Designing a minibinder for ribosomal protein uS11

The target is the bacterial small ribosomal subunit protein uS11.

Target sequence: MKSKDKVKKKQAIPSFAIVSIVAGFNNTLITIAGSDGRVICRGSTGVVGFKGARRSTPYAASIAADKVGKDAYALGVREVAVKLKGPGQGRISAVKSLRSAGLKISSITDVTPIPHNGCRPRKRRRG

Starting binder, the first reference: DDDEEERRRRLIEALLAILQQVLENNSAEARIVLEIQDDGRFTYTITASGLNDELLDVILEVLEVIEKIAEDPDDAEEEVFELIRRLREAFQ

Co-folded model of the target and the binder:
């Protein structure tokens, strides 16, 4: 078989991948990479069309994660280890959407500092 | 102020303790650490593997309640107690 017809050898996407979800104050970033560090697919709440403060909402995160998760599934990913980081809302919603997209989540790591002040929502709304 | 941070820490510790027990009693591996940083912040690390959908749901629910504790421990306290009770009944 010649190399042209077997370009698919670069598409030996592993069935296992590592998902990084970085939930910032203004965006949620989702990257799916192989164990070797090669990025398989990437997405964000900004890329799927949310703007301003809505980019940090749980709903926006779920939409972004659903798209990225379905893209990864279509490429052959089936099982993931998920790494959660950042204080932003919606990191949990993103995990739920990845599972709904068909990915088995066999491992989860959450390393999130609990803010003392500043980044935390207040009882009173702020303009 | 210091009393509120101590309350957050105690509530989070209680949830992490029951989460550790649930994971270990159900064939998952868990490493859970809560650390106080030099600037007074505290950080938790949850690393769990060998998960099935049921155990993942437990972790996600615990994480949701931890977010509520971080926002307002007074409002979250009843939900913490109820989650601990439910997990004990369901998994022990």
């Amino acid at each position: 078989m010649k190399s042209k017809d077997k370009v698919k050898k670069k598409q030996a996407i592993p069935s296992f991948a590592i998902v990084s979800i970085v939930a910032g104050f203004n965006n949620t970033l989702i990257t799916i990479a192989g164990s070797d560090g090669r990025v398989i697919c990437r997405g964000s709440t900004g890329v799927v069309g949310f703007k301003g403060a809505r980019r940090s909402t749980p709903y926006a995160a779920s939409i972004a994660a659903d798209k990225v998760g379905k893209d990864a599934y279509a490429l052959g990913v089936r099982e993931v280890a998920v790494k959660l980081k950042g204080p932003g809302q919606g990191r949990i919603s993103a995990v739920k959407s990845l599972r709904s997209a068909g990915l088995k989540i066999s491992s989860i790591t959450d390393v999130t500092p609990i803010p003392h002040n500043g980044c935390r929502p207040r009882k009173r709304r702020r303009g | 102020d210091d009393d509120e941070e101590e309350r957050r820490r105690r509530l989070i510790e209680a949830l992490l303790a029951i989460l550790q027990q649930v994971l270990e009693n159900n064939s998952a591996e868990a490493r859970i650490v809560l650390e106080i940083q030099d600037d007074g912040r505290f950080t938790y690390t949850i690393t769990a593997s060998g998960l099935n959908d049921e155990l993942l749901d437990v972790i996600l629910e615990v994480l949701e309640v931890i977010e509520k504790i971080a926002e307002d421990p007074d409002d979250a306290e009843e939900e913490v107690f109820e989650l601990i009770r439910r997990l004990r009944e369901a998994f022990q």

All structures and binding effects described here are computed predictions, not experimental measurements.

1. What happens when the binder takes p.Glu5Gln and p.Asp39Ala together? Predicted binding is improved. In the first helix, Glu5 rests against target His116; Gln5 keeps that contact and adds hydrogen bonds to the target backbone at Ile114 and Pro115, plausibly because an amide can donate where a carboxylate cannot. Binder Asp2 also gains a hydrogen bond to His116, which the loop residue Ala39 only grazes. Neither substitution can be credited alone, and both enter the reference.

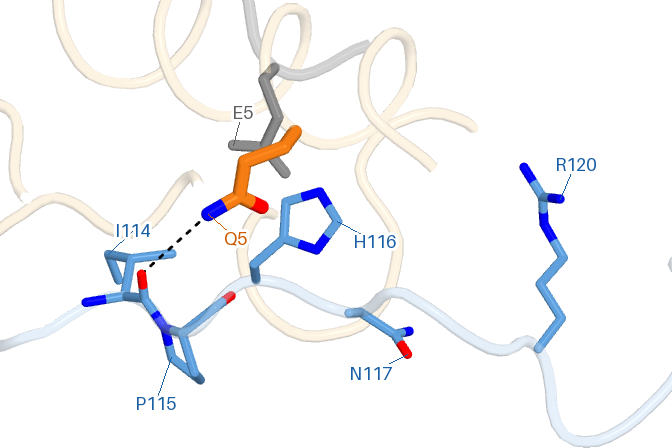
Binder p.Glu5Gln, with the old side chain gray, the new one orange, and target Ile114, Pro115, His116, Asn117 and Arg120 blue. The close-ups each come from a single predicted structure, whose polar contacts are dashed; a bond that most other predictions lack is treated as absent in the text.

2. How does p.Leu56Val fare in the binder's second helix? It comes out ahead in the prediction and is carried forward. Leucine lies against target Arg99 and Ile105, whereas valine meets Ile105 and Ile108, suggesting that the compact branched side chain suits this hydrophobic patch. Elsewhere, binder Ala70 gains contact with target Ile114.

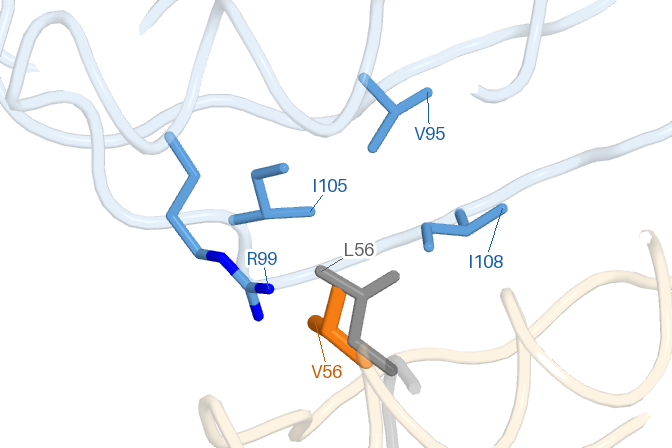
Binder p.Leu56Val beside target Val95, Arg99, Ile105 and Ile108.

3. What follows from p.Arg41Ser in the binder's second strand, with p.Glu79Asp in its third helix? Predicted binding is essentially unchanged, so the reference stays. Serine touches target Pro115 as arginine does, and neither acid at position 79 has a lasting target contact. Binder Ala70 leaves target Ile114 at no evident cost.

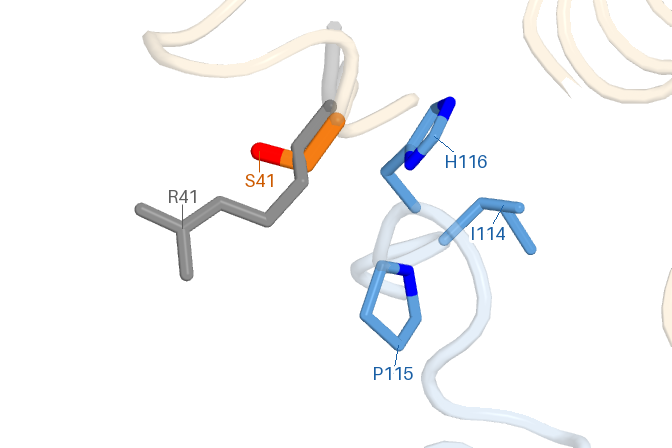
Binder p.Arg41Ser beside target Ile114, Pro115 and His116.

4. What does a charge reversal in the second helix, p.Glu64Lys, do? It is predicted to be tolerated, without gain, and is not kept. Glu64 leans on target Ile92 and forms a salt bridge with Lys96, while lysine merely brushes Ile92. That salt bridge apparently contributes little.

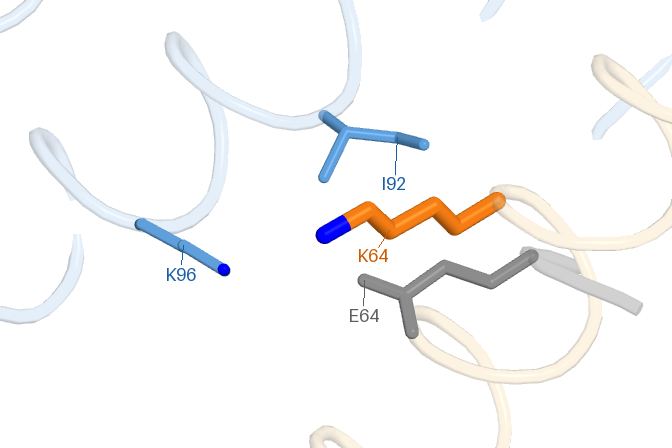
Binder p.Glu64Lys beside target Ile92 and Lys96.

5. Does p.Asp2Thr, at the start of the binder's first helix, make a difference? The design is about level by the score, and the reference stands. Both residues touch target His116 only lightly in this comparison, so the hydrogen bond seen earlier from Asp2 may be marginal.

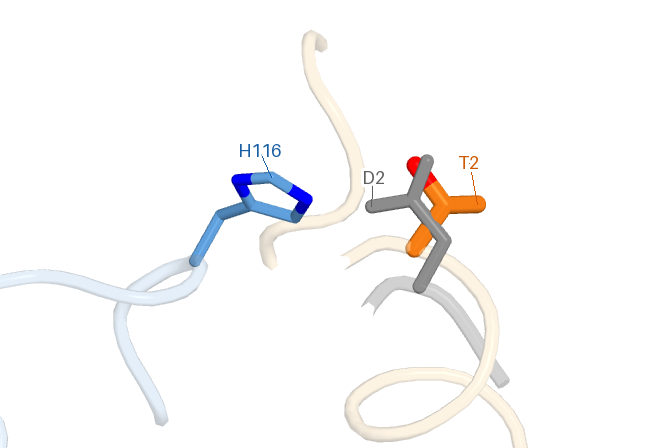
Binder p.Asp2Thr beside target His116.

6. What if p.Glu67Asp shortens an acidic side chain in the second helix? The substitution is predicted to be advantageous and joins the reference. Glu67 forms a salt bridge with target Arg91 and touches Ile92. Asp67 keeps the bridge and trades Ile92 for contact with target Pro87 and hydrogen bonds to Gln89 and the Gly88 backbone. The shorter reach seems to seat the carboxylate where the target's loop enters a helix.

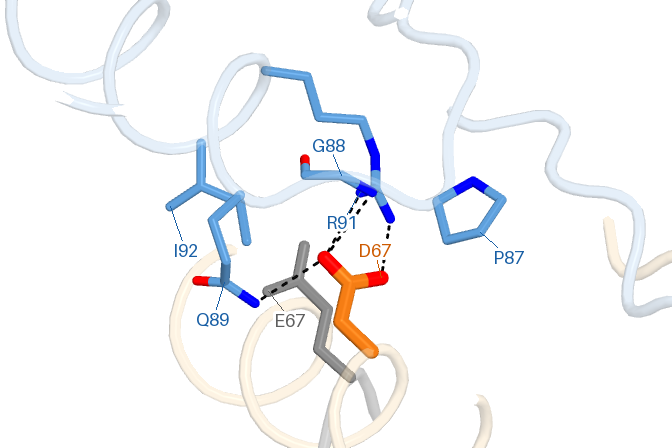
Binder p.Glu67Asp beside target Pro87, Gly88, Gln89, Arg91 and Ile92.

7. How does the binder's second strand respond to a different ring, p.Tyr44His? Predicted binding is reduced, and tyrosine stays. Histidine preserves the hydrogen bond to target Asp110 and both backbone pairing and packing with Thr112. It loses the hydrogen bond to target Arg91 and the packing against Asp110 and Ile114, probably because the smaller ring cannot span the site.

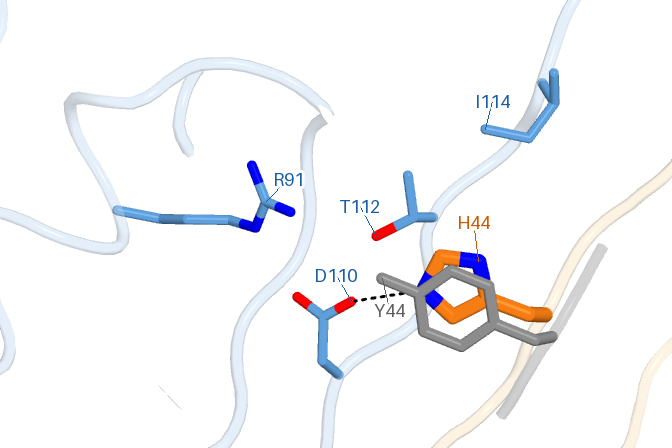
Binder p.Tyr44His beside target Arg91, Asp110, Thr112 and Ile114.

8. What comes of pairing p.Ala48Glu in that strand with p.Leu63Ile in the second helix? The design is far inferior by the score and is dropped. The backbone of Ala48 hydrogen-bonds to target Ser107 and Ile108, whereas Glu48 only skims them. Ile63 retains leucine's contacts with target Ile92 and Asp110, but binder Asp2 and Gln5 lose their hydrogen bonds. Disturbed strand pairing is a plausible cause, though the two substitutions are not separated.

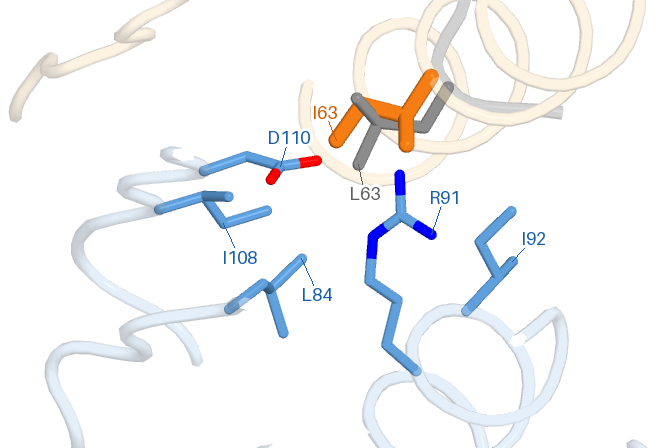
Binder p.Leu63Ile beside target Leu84, Arg91, Ile92, Ile108 and Asp110.

9. And two tryptophans in the binder, p.Tyr44Trp and p.Leu63Trp? They come out far behind in the prediction, and neither is kept. Trp44 gives up tyrosine's network for a faint touch on target Thr112. Trp63 adds target Leu84, Ile108 and a hydrogen bond to Asp110, yet the binder shifts and its Asp2 and Gln5 hydrogen bonds disappear. The combined bulk may be more than the interface can hold.

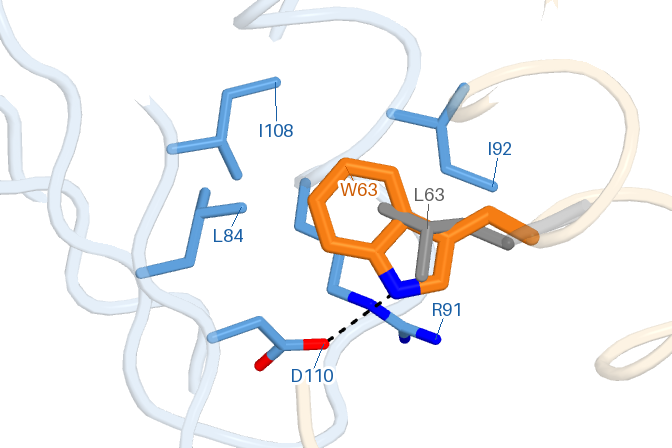
Binder p.Leu63Trp beside target Leu84, Arg91, Ile92, Ile108 and Asp110.

10. What does p.Leu63Pro do by itself? It is predicted to be severely damaging, so leucine remains. Proline still meets target Ile92 but no longer Asp110, and binder Asp2 and Gln5 again lose their hydrogen bonds. Lacking a backbone amide hydrogen, proline probably distorts the second helix.

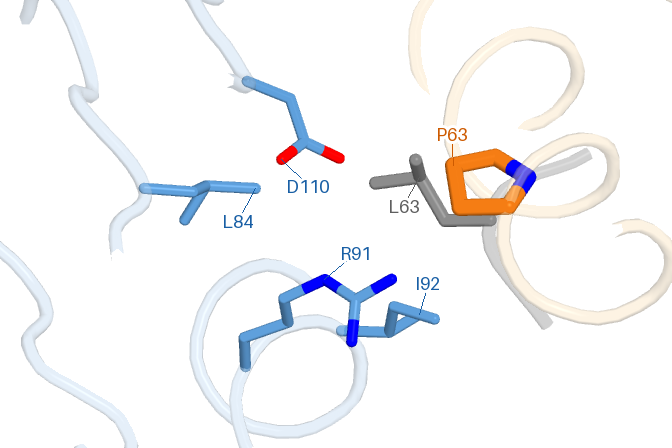
Binder p.Leu63Pro beside target Leu84, Arg91, Ile92 and Asp110.

11. How does proline fare in the binder's strand, as p.Ala48Pro? Predicted binding is sharply reduced, and the reference holds. The hydrogen bond to target Ser107 survives, but backbone pairing with Ile108 goes, as does the bond from binder Tyr44 to target Arg91. Proline cannot donate a backbone hydrogen bond, and Glu48 loses the same pairing, which suggests that this link matters.

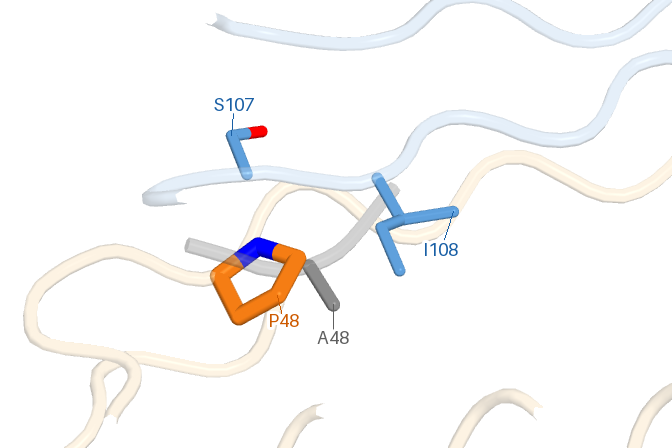
Binder p.Ala48Pro beside target Ser107 and Ile108.

12. Where do p.Gly40Ser, in a binder loop, and p.Tyr44Asp lead? The design falls far behind in the prediction and is set aside. Ser40 loses glycine's slight contact with target His116, Asp44 only grazes target Asp110 through Thr112, and binder Phe42 unpairs from target Ile114. Losing the ring and placing an acid near Asp110 could explain this, although Ser40 may contribute.

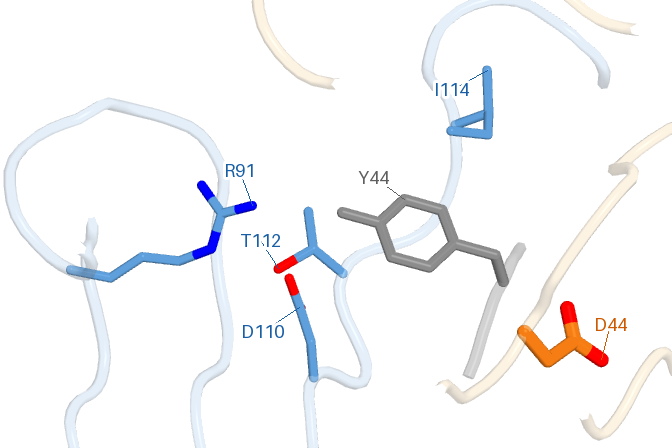
Binder p.Tyr44Asp beside target Arg91, Asp110, Thr112 and Ile114.

13. What about smaller side chains in mid-strand, p.Thr45Ser and p.Ile46Ala? Together they are predicted to be strongly damaging and are not retained. Ser45 largely loses threonine's packing against target Val111, while Ala46 keeps the backbone pairing with Asp110. The binder's first helix also loses contacts with target Pro115 and His116. Ile46 might support the binder's own fold, but the contacts cannot apportion the loss.

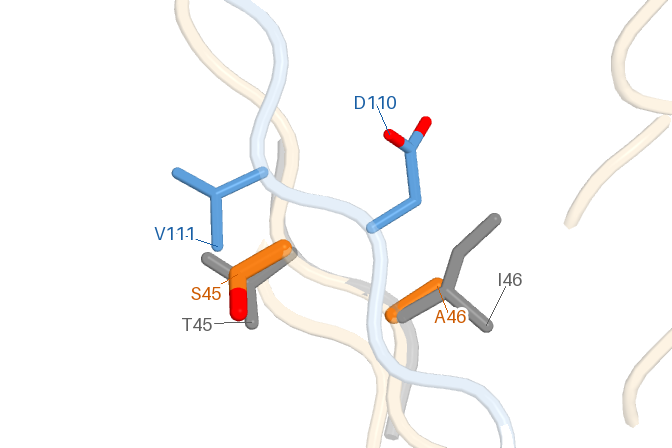
Binder p.Ile46Ala and p.Thr45Ser beside target Asp110 and Val111.

14. How do p.Thr45Val and p.Ser49Gln, on the same strand, compare with the reference? Predicted binding is about the same, and neither is adopted. Valine sits against target Val111 as threonine does, hinting that branched shape matters more here than the hydroxyl. Position 49 stays in only slight contact with target Ser106 and Ser107.

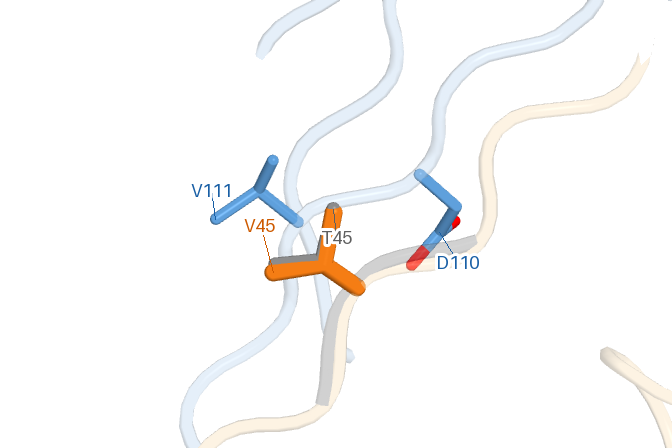
Binder p.Thr45Val beside target Asp110 and Val111.

15. What is the effect of an aromatic ring in the second helix, p.Leu63Phe? The design is inferior by the score, so Leu63 stays. Phenylalanine adds target Leu84 and Ile108 to leucine's partners, but the binder's first helix loses contacts with target Pro115 and His116. Extra local packing may come at the expense of fit farther away.

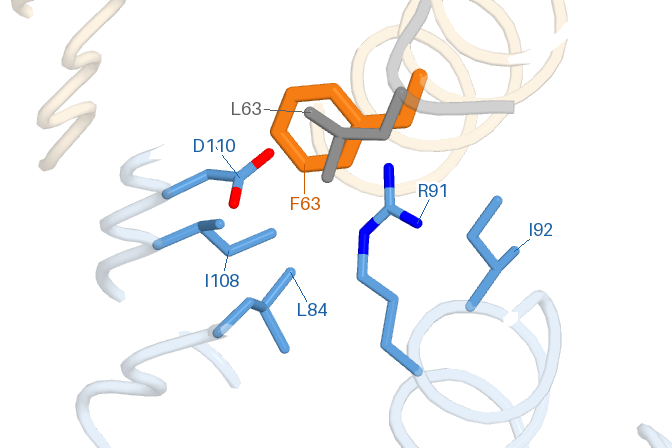
Binder p.Leu63Phe beside target Leu84, Arg91, Ile92, Ile108 and Asp110.

16. And a ring one helical turn along, p.Asp67Tyr? It comes out behind in the prediction and is not kept. Tyrosine lies against target Pro87 and Gln89 but lacks aspartate's hydrogen bonds and its salt bridge to Arg91. Binder Glu64 also loses its bridge to target Lys96. Position 67 appears to prefer a short carboxylate.

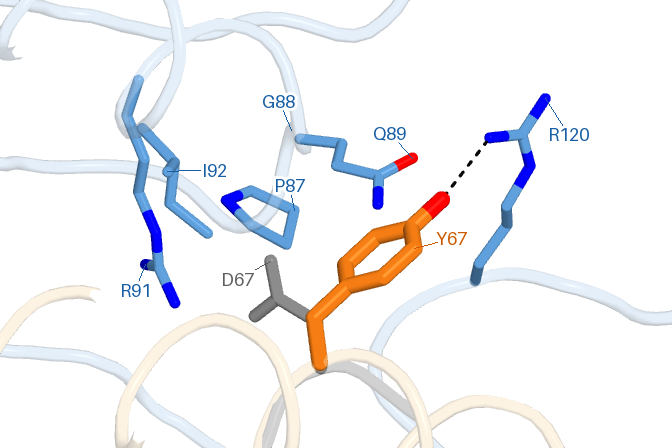
Binder p.Asp67Tyr beside target Pro87, Gly88, Gln89, Arg91, Ile92 and Arg120.

17. What does p.Thr47His change in the second strand? Predicted binding hardly moves, and the reference is retained. Threonine scarcely reaches target Ile108 and Thr109, while histidine rests on Thr109 and hydrogen-bonds to it. The contacts do not explain why this brings no gain.

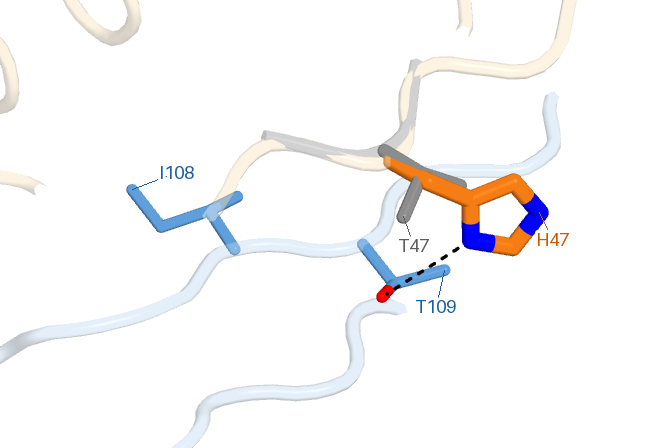
Binder p.Thr47His beside target Ile108 and Thr109.

The best overall is design 6, which carries p.Glu5Gln, p.Asp39Ala, p.Leu56Val and p.Glu67Asp. It is far superior to the start by the score, and its interface is predicted with confidence.

Final sequence: DDDEQERRRRLIEALLAILQQVLENNSAEARIVLEIQDAGRFTYTITASGLNDELVDVILEVLEVIDKIAEDPDDAEEEVFELIRRLREAFQ

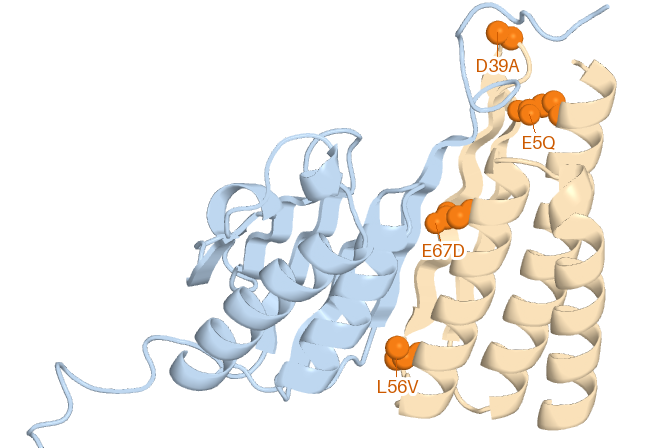
The whole final complex, with the target pale blue, the binder pale orange and the side chains that differ from the start as orange spheres.

What, then, does uS11 want from a binder? The predictions favor a strand and adjoining loop, binder positions 42 to 51, whose backbone pairs with the target from Ser106 to Ile114. Along it they favor tyrosine at 44, reaching target Arg91 and Asp110, a branched threonine or valine at 45, and retention of Ile46 and Ala48. In the binder's second helix they favor compact valine at 56 against target Ile105 and Ile108, leucine at 63 against Ile92, and aspartate at 67 beside Gly88, Gln89 and Arg91. Binder Gln5, tested only alongside Ala39, supplies an amide for the target backbone at Ile114 and Pro115.

The predictions disfavor proline at binder positions 48 and 63, aromatic bulk at 63 and 67, the tested replacements for Tyr44, and trimming 45 and 46 together. Added contacts are no guarantee of better predicted binding, especially when strand pairing or the first helix's hold on the target is lost in exchange.